Engineer: The target is the aerobactin siderophore biosynthesis IucA/IucC-like C-terminal domain-containing protein from Bacillales, possibly just one domain of it: MLSTFTPNEMSVLEEKYRLTYKTGTSDLSSQVSLLLNEDKLHLYLTEVKTKTKAANLSVAASLFVKRYSFAVLVALYSMSVMNKRMDFSADNLSIQTFDESDTIWLPSIKFERLHLSPALETDRLNWRREVLTEIFSNHIDVLFSYLTKVSKLSKRIMWENLYTYIVWMYSNLLADNHYVDQHHIIIDDFDWMTSIGKGDVFGEYIENPFLHFRSSIDSISILDGTPHKRITCCLSYLTESKGSFCKNCPIERKRRKE

The starting nanobody, numbered sequentially: QVQLQESGGGLVQTGGSLRLSCKASGRTSGIWTMAWSRQAPGKQREFVASISIYFGSTYYSGSVKGRFTVSRDNAKETVYLQMNDLKPEDSAVYYCAASSDIDPYYYLSRYAYWGRGTQVTVSS

Predicted starting complex, target first:
């Protein structure tokens, strides 16, 4: 019934997707359940703003979503590659910062309980719907609601930040012949998650929030390594480093037209 | 399959400026980050700066922050390093690197592709 990751599976998740079993020592480490509180999230984002020299809390929240996307990637890797469901409850997840450098904030994701439930007892299609509902409707959308209230960042930017990371991971999986036996499931899961799955899987949405970010009806065309063309601005240029615009940034495209 | 070619190195006096270029060619799809490193004679190669090709965010080592600027031109698949207020300790071979990681790292071991380097010499 319950299982754990093999040593090889743990190695991939740690190396590529920022999974950790270690507890960070930095003040930018927190259990996610504690961040589902407006005052505590406000304090946490203020520390992120300071660490990253973000211009405001919306910029800090945009960066937070990029870093937290790895929690979703770990769970999606487990679902699509391993046919295993992770416990994605807020009290099972924490953000761990190890203060590795003054140059960048790149936290890791810790799951307190690594008990995995394989796809069985129901058909995989219903199991997938339940896995994705736990990840998105029951966790990510709740977190995004708190982030919007505290930072005023649009959920549309947050969903597109997350979409960008999902495309990145699924593209890498299709480019790697190590996963050739899972390529059909990887494509099918991506297609269902980003187009076919109904809005209620993701929260109180009429329509799937990822659908509008797709550049093609064909998922293989999306997952070919070509960079996602952003509809929203990721706000990367508003940090202390004065970074450049996102690849295919809508703000930069508008400026060139004018 | 990815080739990285640095250019723009040379001799410059203390306080001067140089701009390095790194052009990526070959199968550049799947390159999400690029970085600059440097190696002085007898020293370990060290991180200088990185850029997310996709997000445009940049990061700098403490020794160059405020003096160096990394930038990109995605149409030319080229990354630049603008080096201002150069000091003798900036003298090194400068290497361009690239990675399939979506976010840039300061760990040089994360970068799979490397250029041949370009010499920068800063005279007193």
């Amino acid at each position: 019934m319950l299982s754990t990751f093999t040593p090889n599976e743990m190695s991939v998740l740690e190396e590529k997707y920022r999974l950790t079993y270690k507890t960070g020592t930095s003040d930018l480490s927190s259990q996610v359940s504690l961040l589902l509180n407006e005052d505590k999230l406000h304090l946490y984002l203020t520390e992120v703003k300071t660490k990253t020299k973000a211009a405001n809390l919306s910029v800090a929240a945009s960066l937070f979503v990029k870093r937290y996307s790895f929690a979703v990637l770990v769970a999606l890797y487990s679902m699509s590659v391993m046919n295993k469901r992770m416990d994605f409850s807020a009290d099972n997840l924490s953000i761990q910062t190890f203060d590795e450098s003054d140059t960048i904030w790149l936290p890791s994701i810790k799951f307190e309980r690594l008990h995995l439930s394989p796809a069985l007892e129901t058909d995989r299609l219903n199991w997938r719907r339940e896995v994705l509902t736990e990840i998105f409707s029951n966790h990510i959308d709740v977190l995004f609601s708190y982030l919007t209230k505290v930072s005023k960042l649009s959920k549309r930017i947050m969903w597109e930040n997350l979409y960008t990371y999902i495309v990145w991971m699924y593209s890498n999986l299709l480019a790697d012949n190590h996963y050739v036996d899972q390529h059909h499931i990887i494509i099918d899961d991506f297609d269902w998650m980003t187009s076919i799955g109904k809005g209620d899987v993701f929260g109180e949405y009429i329509e799937n929030p990822f659908l509008h970010f797709r550049s093609s009806i064909d998922s293989i065309s999306i997952l070919d390594g070509t960079p996602h063309k952003r509809i929203t601005c990721c706000l990367s240029y508003l940090t202390e480093s004065k970074g450049s615009f996102c690849k295919n940034c809508p703000i930069e495209r508008k400026r060139r037209k004018e | 399959q990815v080739q990285l070619q640095e250019s723009g190195g040379g001799l410059v006096q203390t306080g001067g400026s140089l701009r390095l270029s790194c052009k990526a060619s070959g199968r550049t799809s799947g390159i999400w980050t690029m970085a600059w490193s440097r190696q002085a004679p007898g020293k370990q190669r060290e991180f200088v700066a990185s850029i997310s090709i996709y997000f445009g965010s940049t990061y700098y080592s403490g020794s160059v922050k405020g003096r160096f600027t990394v930038s990109r031109d995605n149409a030319k698949e080229t990354v630049y390093l603008q080096m201002n207020d150069l000091k003798p300790e900036d003298s090194a071979v400068y290497y361009c690197a690239a990675s399939s990681d979506i976010d840039p790292y300061y760990y040089l071991s994360r970068y799979a592709y490397w250029g041949r380097g370009t010499q920068v010499t800063v005279s007193s």

Analyst: Every structure and every gain, loss or tie here is computed, not measured.

Engineer: In CDR3, Ser100 hydrogen-bonds through its backbone to target Trp168, while Ser109 has no steady partner. Would Ser100Asn/Ser109Arg tighten or loosen the grip?

Analyst: Tighten it, by prediction, so this becomes the baseline. Asn100 keeps that bond and adds others to target Lys16 and Asn172. Its longer amide may explain the gain, though Arg109, still unpartnered, could contribute.

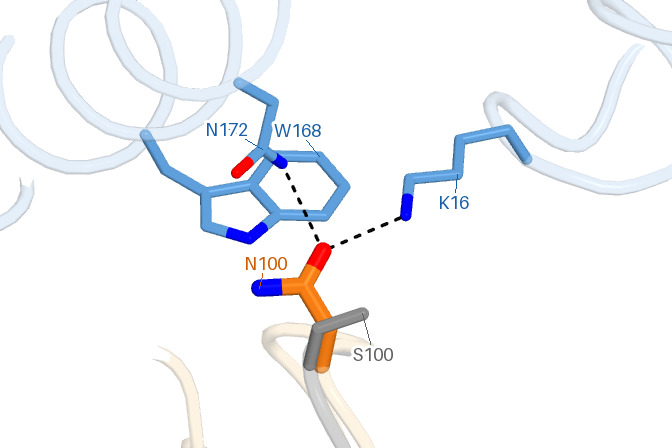
Ser100Asn beside target Lys16, Trp168 and Asn172, with the old side chain gray, the new orange and target residues blue. In every panel, a dashed line is a polar contact in that particular model; only those that persist from model to model count as bonds in the text.

Engineer: In CDR3, Tyr105 hydrogen-bonds to target Arg18 and rests against Leu106; Tyr107 hydrogen-bonds to target Glu100. Briefly: Tyr105Pro/Tyr107Val and binding?

Analyst: Predicted to impair it severely. No reliable pose emerges. Both hydroxyls are gone and proline may distort the loop, but the effects cannot be separated.

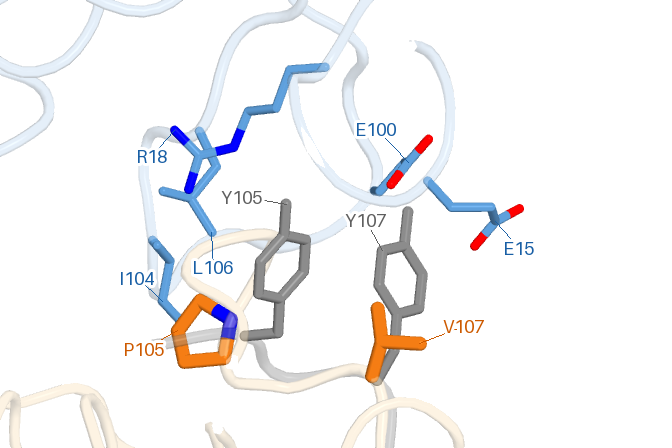
Tyr105Pro/Tyr107Val overlaid on the earlier pose, near target Arg18, Glu100 and Leu106.

Engineer: Ser57 in CDR2 only grazes target Ser241. Would Ser57Asp be preferred over the baseline?

Analyst: Yes, it is predicted to bind better and is carried forward. Asp57 forms a salt bridge with target Lys66, so the gain probably comes from pairing opposite charges.

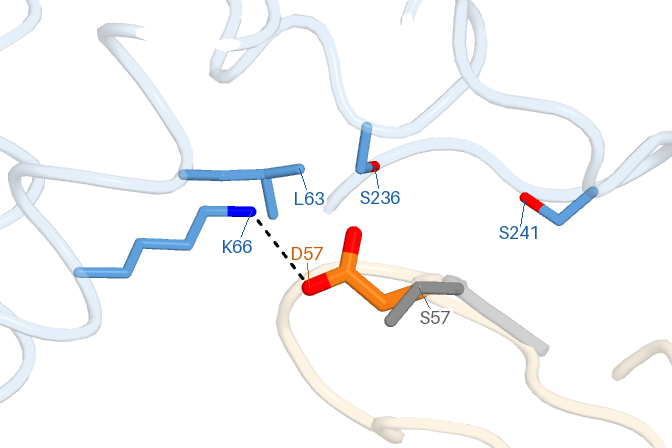
Ser57Asp beside target Lys66 and Ser241.

Engineer: Pro104 in CDR3 just brushes target Leu106. How does Pro104Ala alter recognition?

Analyst: Predicted recognition worsens sharply. Ala104 has no steady partner, and contacts rearrange even in CDR2, where Tyr59 loses target Arg67. Proline's rigid ring may hold CDR3 in shape.

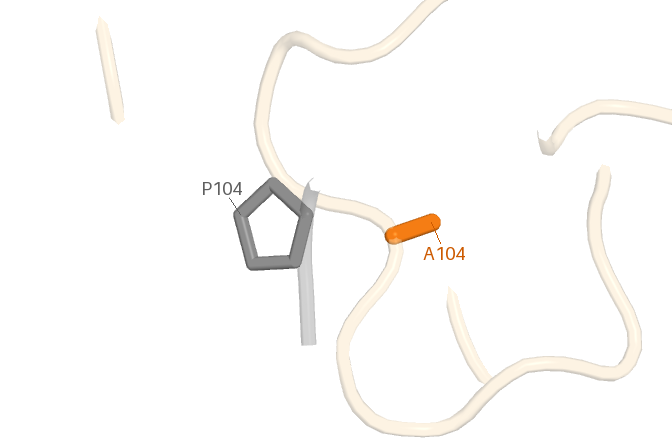
Pro104Ala, with no target residue close enough to draw.

Engineer: Phe55 in CDR2 nestles among target Lys66, Thr164, Tyr165 and Cys234; Tyr105 meets target Arg18 and Leu106. True or false: Phe55Asn/Tyr105Trp binds less well than the baseline.

Analyst: True, much less well in the model. Trp105 keeps the packing without the hydrogen bond, while Asn55 hardly reaches the target. A small amide probably cannot fill the ring's space, though either substitution could matter.

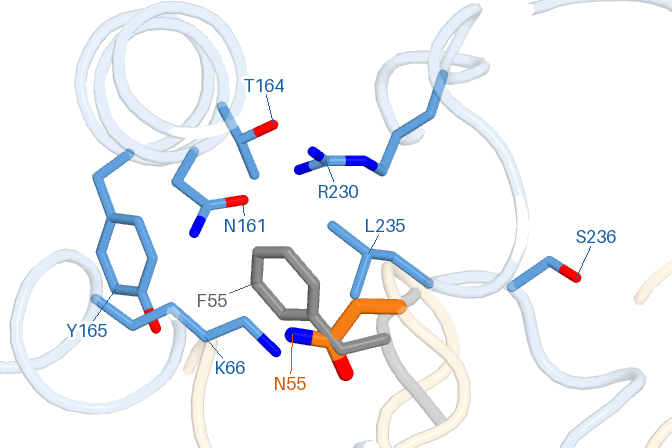
Phe55Asn among target Lys66, Thr164 and Tyr165.

Engineer: Tyr54 in CDR2 lies against target Thr164, Pro227, Arg230 and Lys247; Asp57 pairs with target Lys66. Would Tyr54Asn/Asp57Leu tighten or loosen the grip?

Analyst: Loosen it greatly, the prediction says. Asn54 hydrogen-bonds to target Thr164 and the His228 backbone but leaves Pro227 and Lys247. Leu57 rests on target Ser236. These contacts seem poor replacements for a ring and a salt bridge.

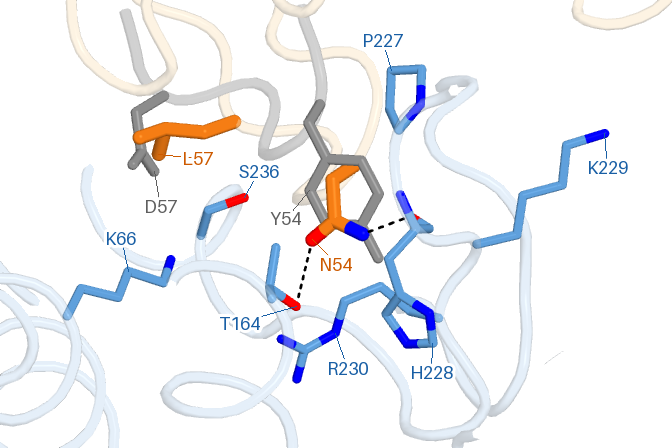
Tyr54Asn/Asp57Leu near target Lys66, Thr164, His228 and Ser236.

Engineer: Take Tyr54 again, with Tyr59 of CDR2, which hydrogen-bonds to target Arg67 and touches Ile104. Briefly: Tyr54Trp/Tyr59Trp and binding?

Analyst: Expected to impair it. Trp54 covers target Thr164, Pro227 and His228 but leaves Arg230. Trp59 spreads over target Asp102, Thr103 and Ile104 without bonding to Arg67. Extra bulk apparently does not repay those losses.

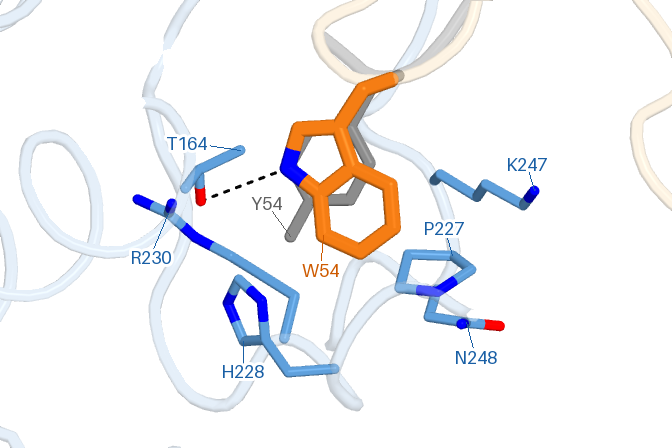
Tyr54Trp near target Thr164, Pro227, His228 and Arg230.

Engineer: With Tyr54 on target Pro227 and its neighbors, and Asp57 on target Lys66, would Tyr54Arg/Asp57Gly be preferred?

Analyst: No, the baseline is predicted to bind far better. The nanobody adopts a different pose, with Arg54 against target Gly225 and Gly57 grazing Cys246. Removing ring and charge together may unseat CDR2.

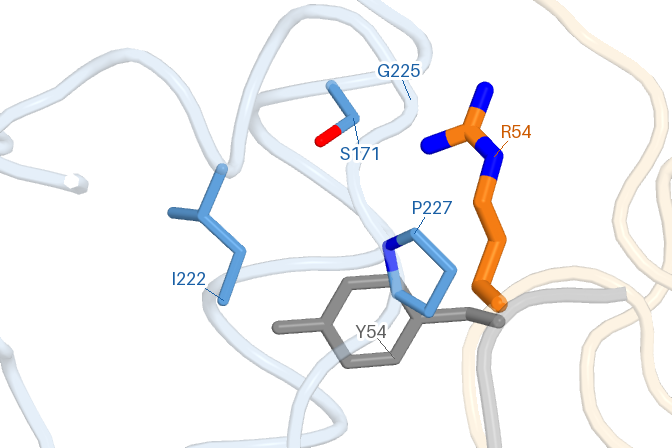
Tyr54Arg with the baseline overlaid on the variant's pose, near target Gly225 and Pro227.

Engineer: Phe55 sits by target Thr164 and Tyr165, and Tyr106 in CDR3 leans on target Ile104. How does Phe55Tyr/Tyr106Ser alter recognition?

Analyst: Modelled recognition worsens. Tyr55 loses target Thr164 and its backbone bond to Ser236, while Ser106 has no steady partner. The added hydroxyl may fit poorly, but this step cannot assign blame.

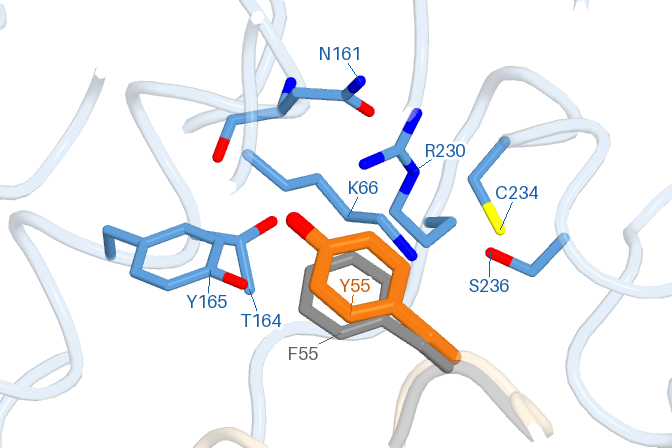
Phe55Tyr among target Lys66, Thr164, Tyr165 and Ser236.

Engineer: Arg110 in CDR3 salt-bridges to target Glu15 and hydrogen-bonds to its backbone. True or false: Arg110Tyr binds less well than the baseline.

Analyst: True, and the predicted loss is large. Tyr110 only skims target Glu15, and some CDR2 bonds vanish too. The positive charge probably anchors this edge of the interface.

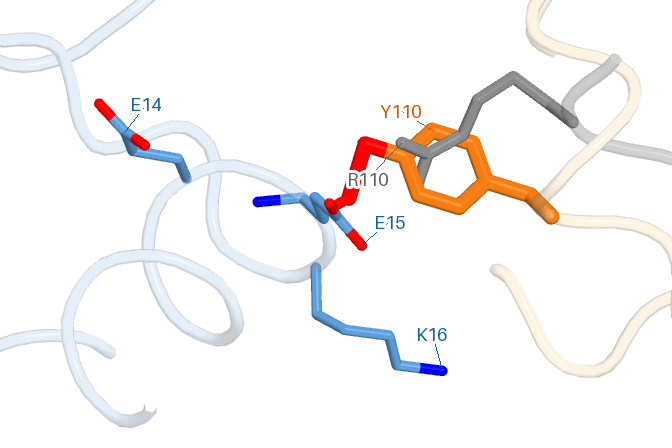
Arg110Tyr beside target Glu15.

Engineer: Tyr59 hydrogen-bonds to target Arg67. Asp103 in CDR3 salt-bridges to that arginine and hydrogen-bonds to target Tyr165. Would Tyr59Phe/Asp103Asn tighten or loosen the grip?

Analyst: Loosen it considerably, as modelled. Phe59 keeps only target Ile104, and Asn103 lies against target Phe70. These small chemical changes strip Arg67 of both partners, a plausible cause.

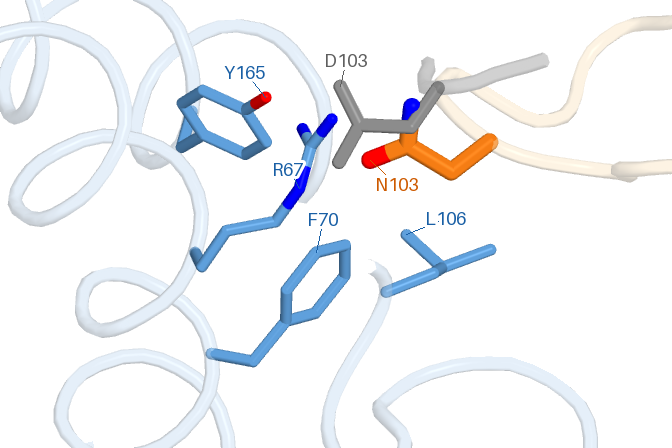
Asp103Asn near target Arg67, Phe70 and Tyr165.

Engineer: Tyr54 covers target Pro227 and its neighbors; Tyr106 touches target Ile104. Briefly: Tyr54Thr/Tyr106Asp and binding?

Analyst: Impairs it, by prediction. Asp106 gains a salt bridge with target Arg18, but Thr54 leaves target Pro227 and Lys247, and the pose shifts. The new charge pair seemingly cannot offset the lost packing.

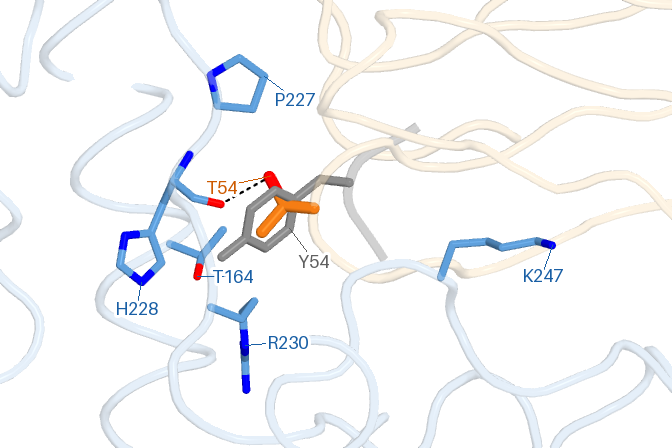
Tyr54Thr near target Thr164, Pro227 and Arg230.

Engineer: Asp57 pairs with target Lys66, and Arg110 with target Glu15. Would Asp57Ser/Arg110Gln be preferred?

Analyst: No, the baseline's predicted binding is far better. Both neutral replacements make only glancing contact. Losing two salt bridges is the likely reason, consistent with the single substitutions at these positions.

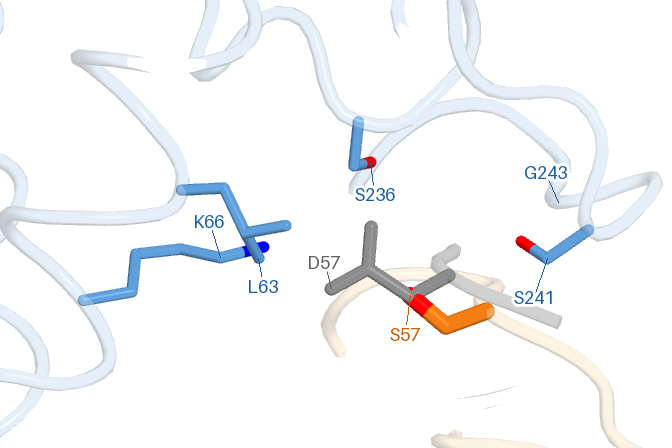
Asp57Ser near target Lys66, Ser241 and Gly243.

Engineer: Starting again from Asp57 on target Lys66 and Tyr106 on target Ile104, how does Asp57Glu/Tyr106Trp alter recognition?

Analyst: Predicted recognition is essentially unchanged, so the baseline stays. Glu57 reaches both target Lys66 and Arg67, and Trp106 spreads across target Glu100, Ser101, Ile104 and Leu106. However, Tyr59 loses Arg67 and Phe55 loses Ser236, so gains and losses may cancel.

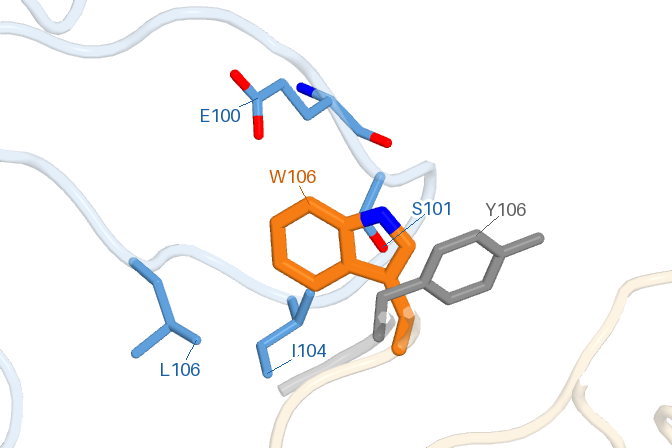
Tyr106Trp beside target Glu100, Ser101, Ile104 and Leu106.

Engineer: Asp57 holds target Lys66, while Tyr59 meets target Arg67 and Ile104. True or false: Asp57Glu/Tyr59Met binds less well than the baseline.

Analyst: True, in the prediction. Glu57 again bridges both positive residues, while Met59 keeps only target Ile104. Since Glu57 was tolerated alongside Trp106, suspicion falls on losing Tyr59's ring, though that is not isolated.

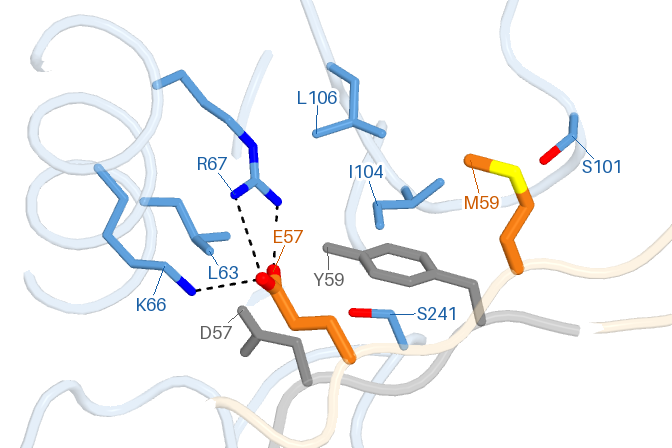
Asp57Glu/Tyr59Met near target Lys66, Arg67 and Ile104.

Engineer: Tyr106 rests on target Ile104, and Tyr107 now only brushes target Glu100. Would Tyr106Ser/Tyr107Leu tighten or loosen the grip?

Analyst: Tighten it, by prediction, making this the baseline. Ser106 hydrogen-bonds to target Asp102 and Thr103, while Leu107 lies against Asp102 and bonds to it through its backbone. Smaller side chains may let the loops approach. Ser106 found no partner when paired with Phe55Tyr, so context seems to matter.

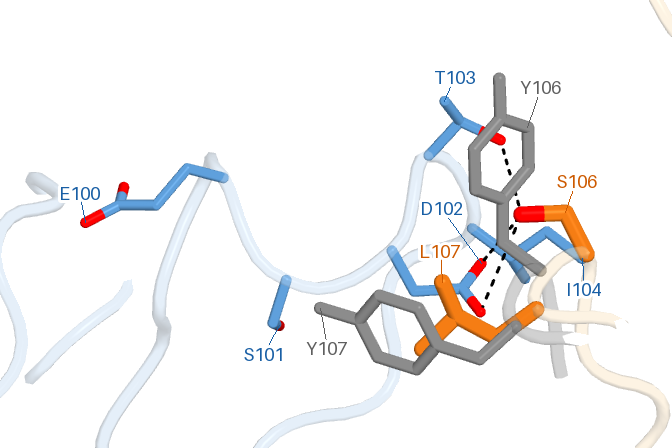
Tyr106Ser/Tyr107Leu beside target Asp102, Thr103 and Ile104.

Engineer: Ile53 in CDR2 has no steady partner; Tyr105 still holds target Arg18 and Leu106. Briefly: Ile53Asp/Tyr105Ile and binding?

Analyst: Expected to impair it badly. Ile105 loses both contacts, Asp53 grazes target Pro227, and neighboring Tyr54 loses target Arg230 and its bond to His228. Either the missing tyrosine or a disturbed CDR2 could be responsible.

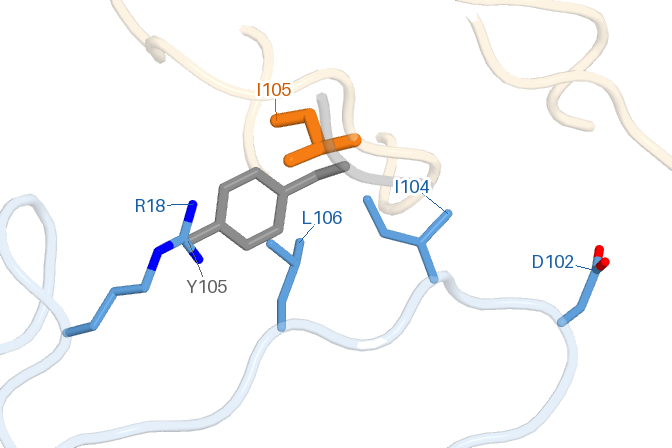
Tyr105Ile near target Arg18 and Leu106.

Engineer: Which design comes out best, and what does this target want?

Analyst: The one carrying Ser57Asp/Ser100Asn/Tyr106Ser/Tyr107Leu/Ser109Arg, predicted to bind far better than the start, with a confidently modelled interface: QVQLQESGGGLVQTGGSLRLSCKASGRTSGIWTMAWSRQAPGKQREFVASISIYFGDTYYSGSVKGRFTVSRDNAKETVYLQMNDLKPEDSAVYYCAASNDIDPYSLLRRYAYWGRGTQVTVSS

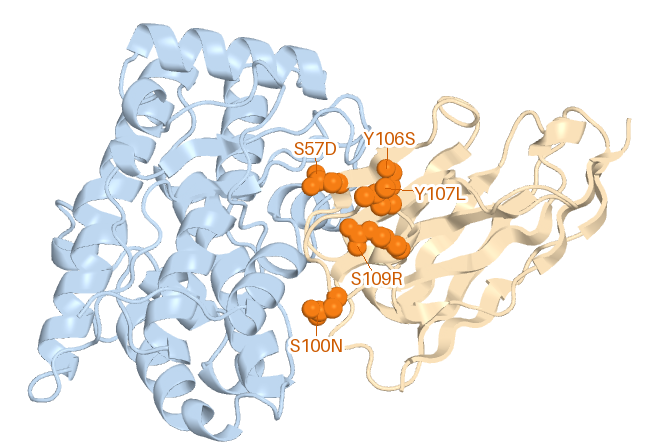
The final complex, target pale blue and binder pale orange, with substituted side chains as orange spheres.

Analyst: The predictions favor matched charges around an aromatic center. Binder position 57 suits an acid facing target Lys66, Asp103 pairs with target Arg67 and Arg18, and Arg110 holds target Glu15, joined in the final model by Arg109. Tyr54 and Phe55 cover the surface around target Thr164, with Trp32 and Ile102 against target Trp168. Tyr59 and Tyr105 supply both packing and hydrogen bonds to the target's arginines.

They also favor an amide at binder position 100, proline at 104, and serine with leucine at 106 and 107, facing target Asp102. Avoid neutralizing the salt bridges or removing that proline. Replacing Tyr54, Phe55, Tyr59 or Tyr105 also looks unfavorable, even with another aromatic, although those substitutions all came in pairs.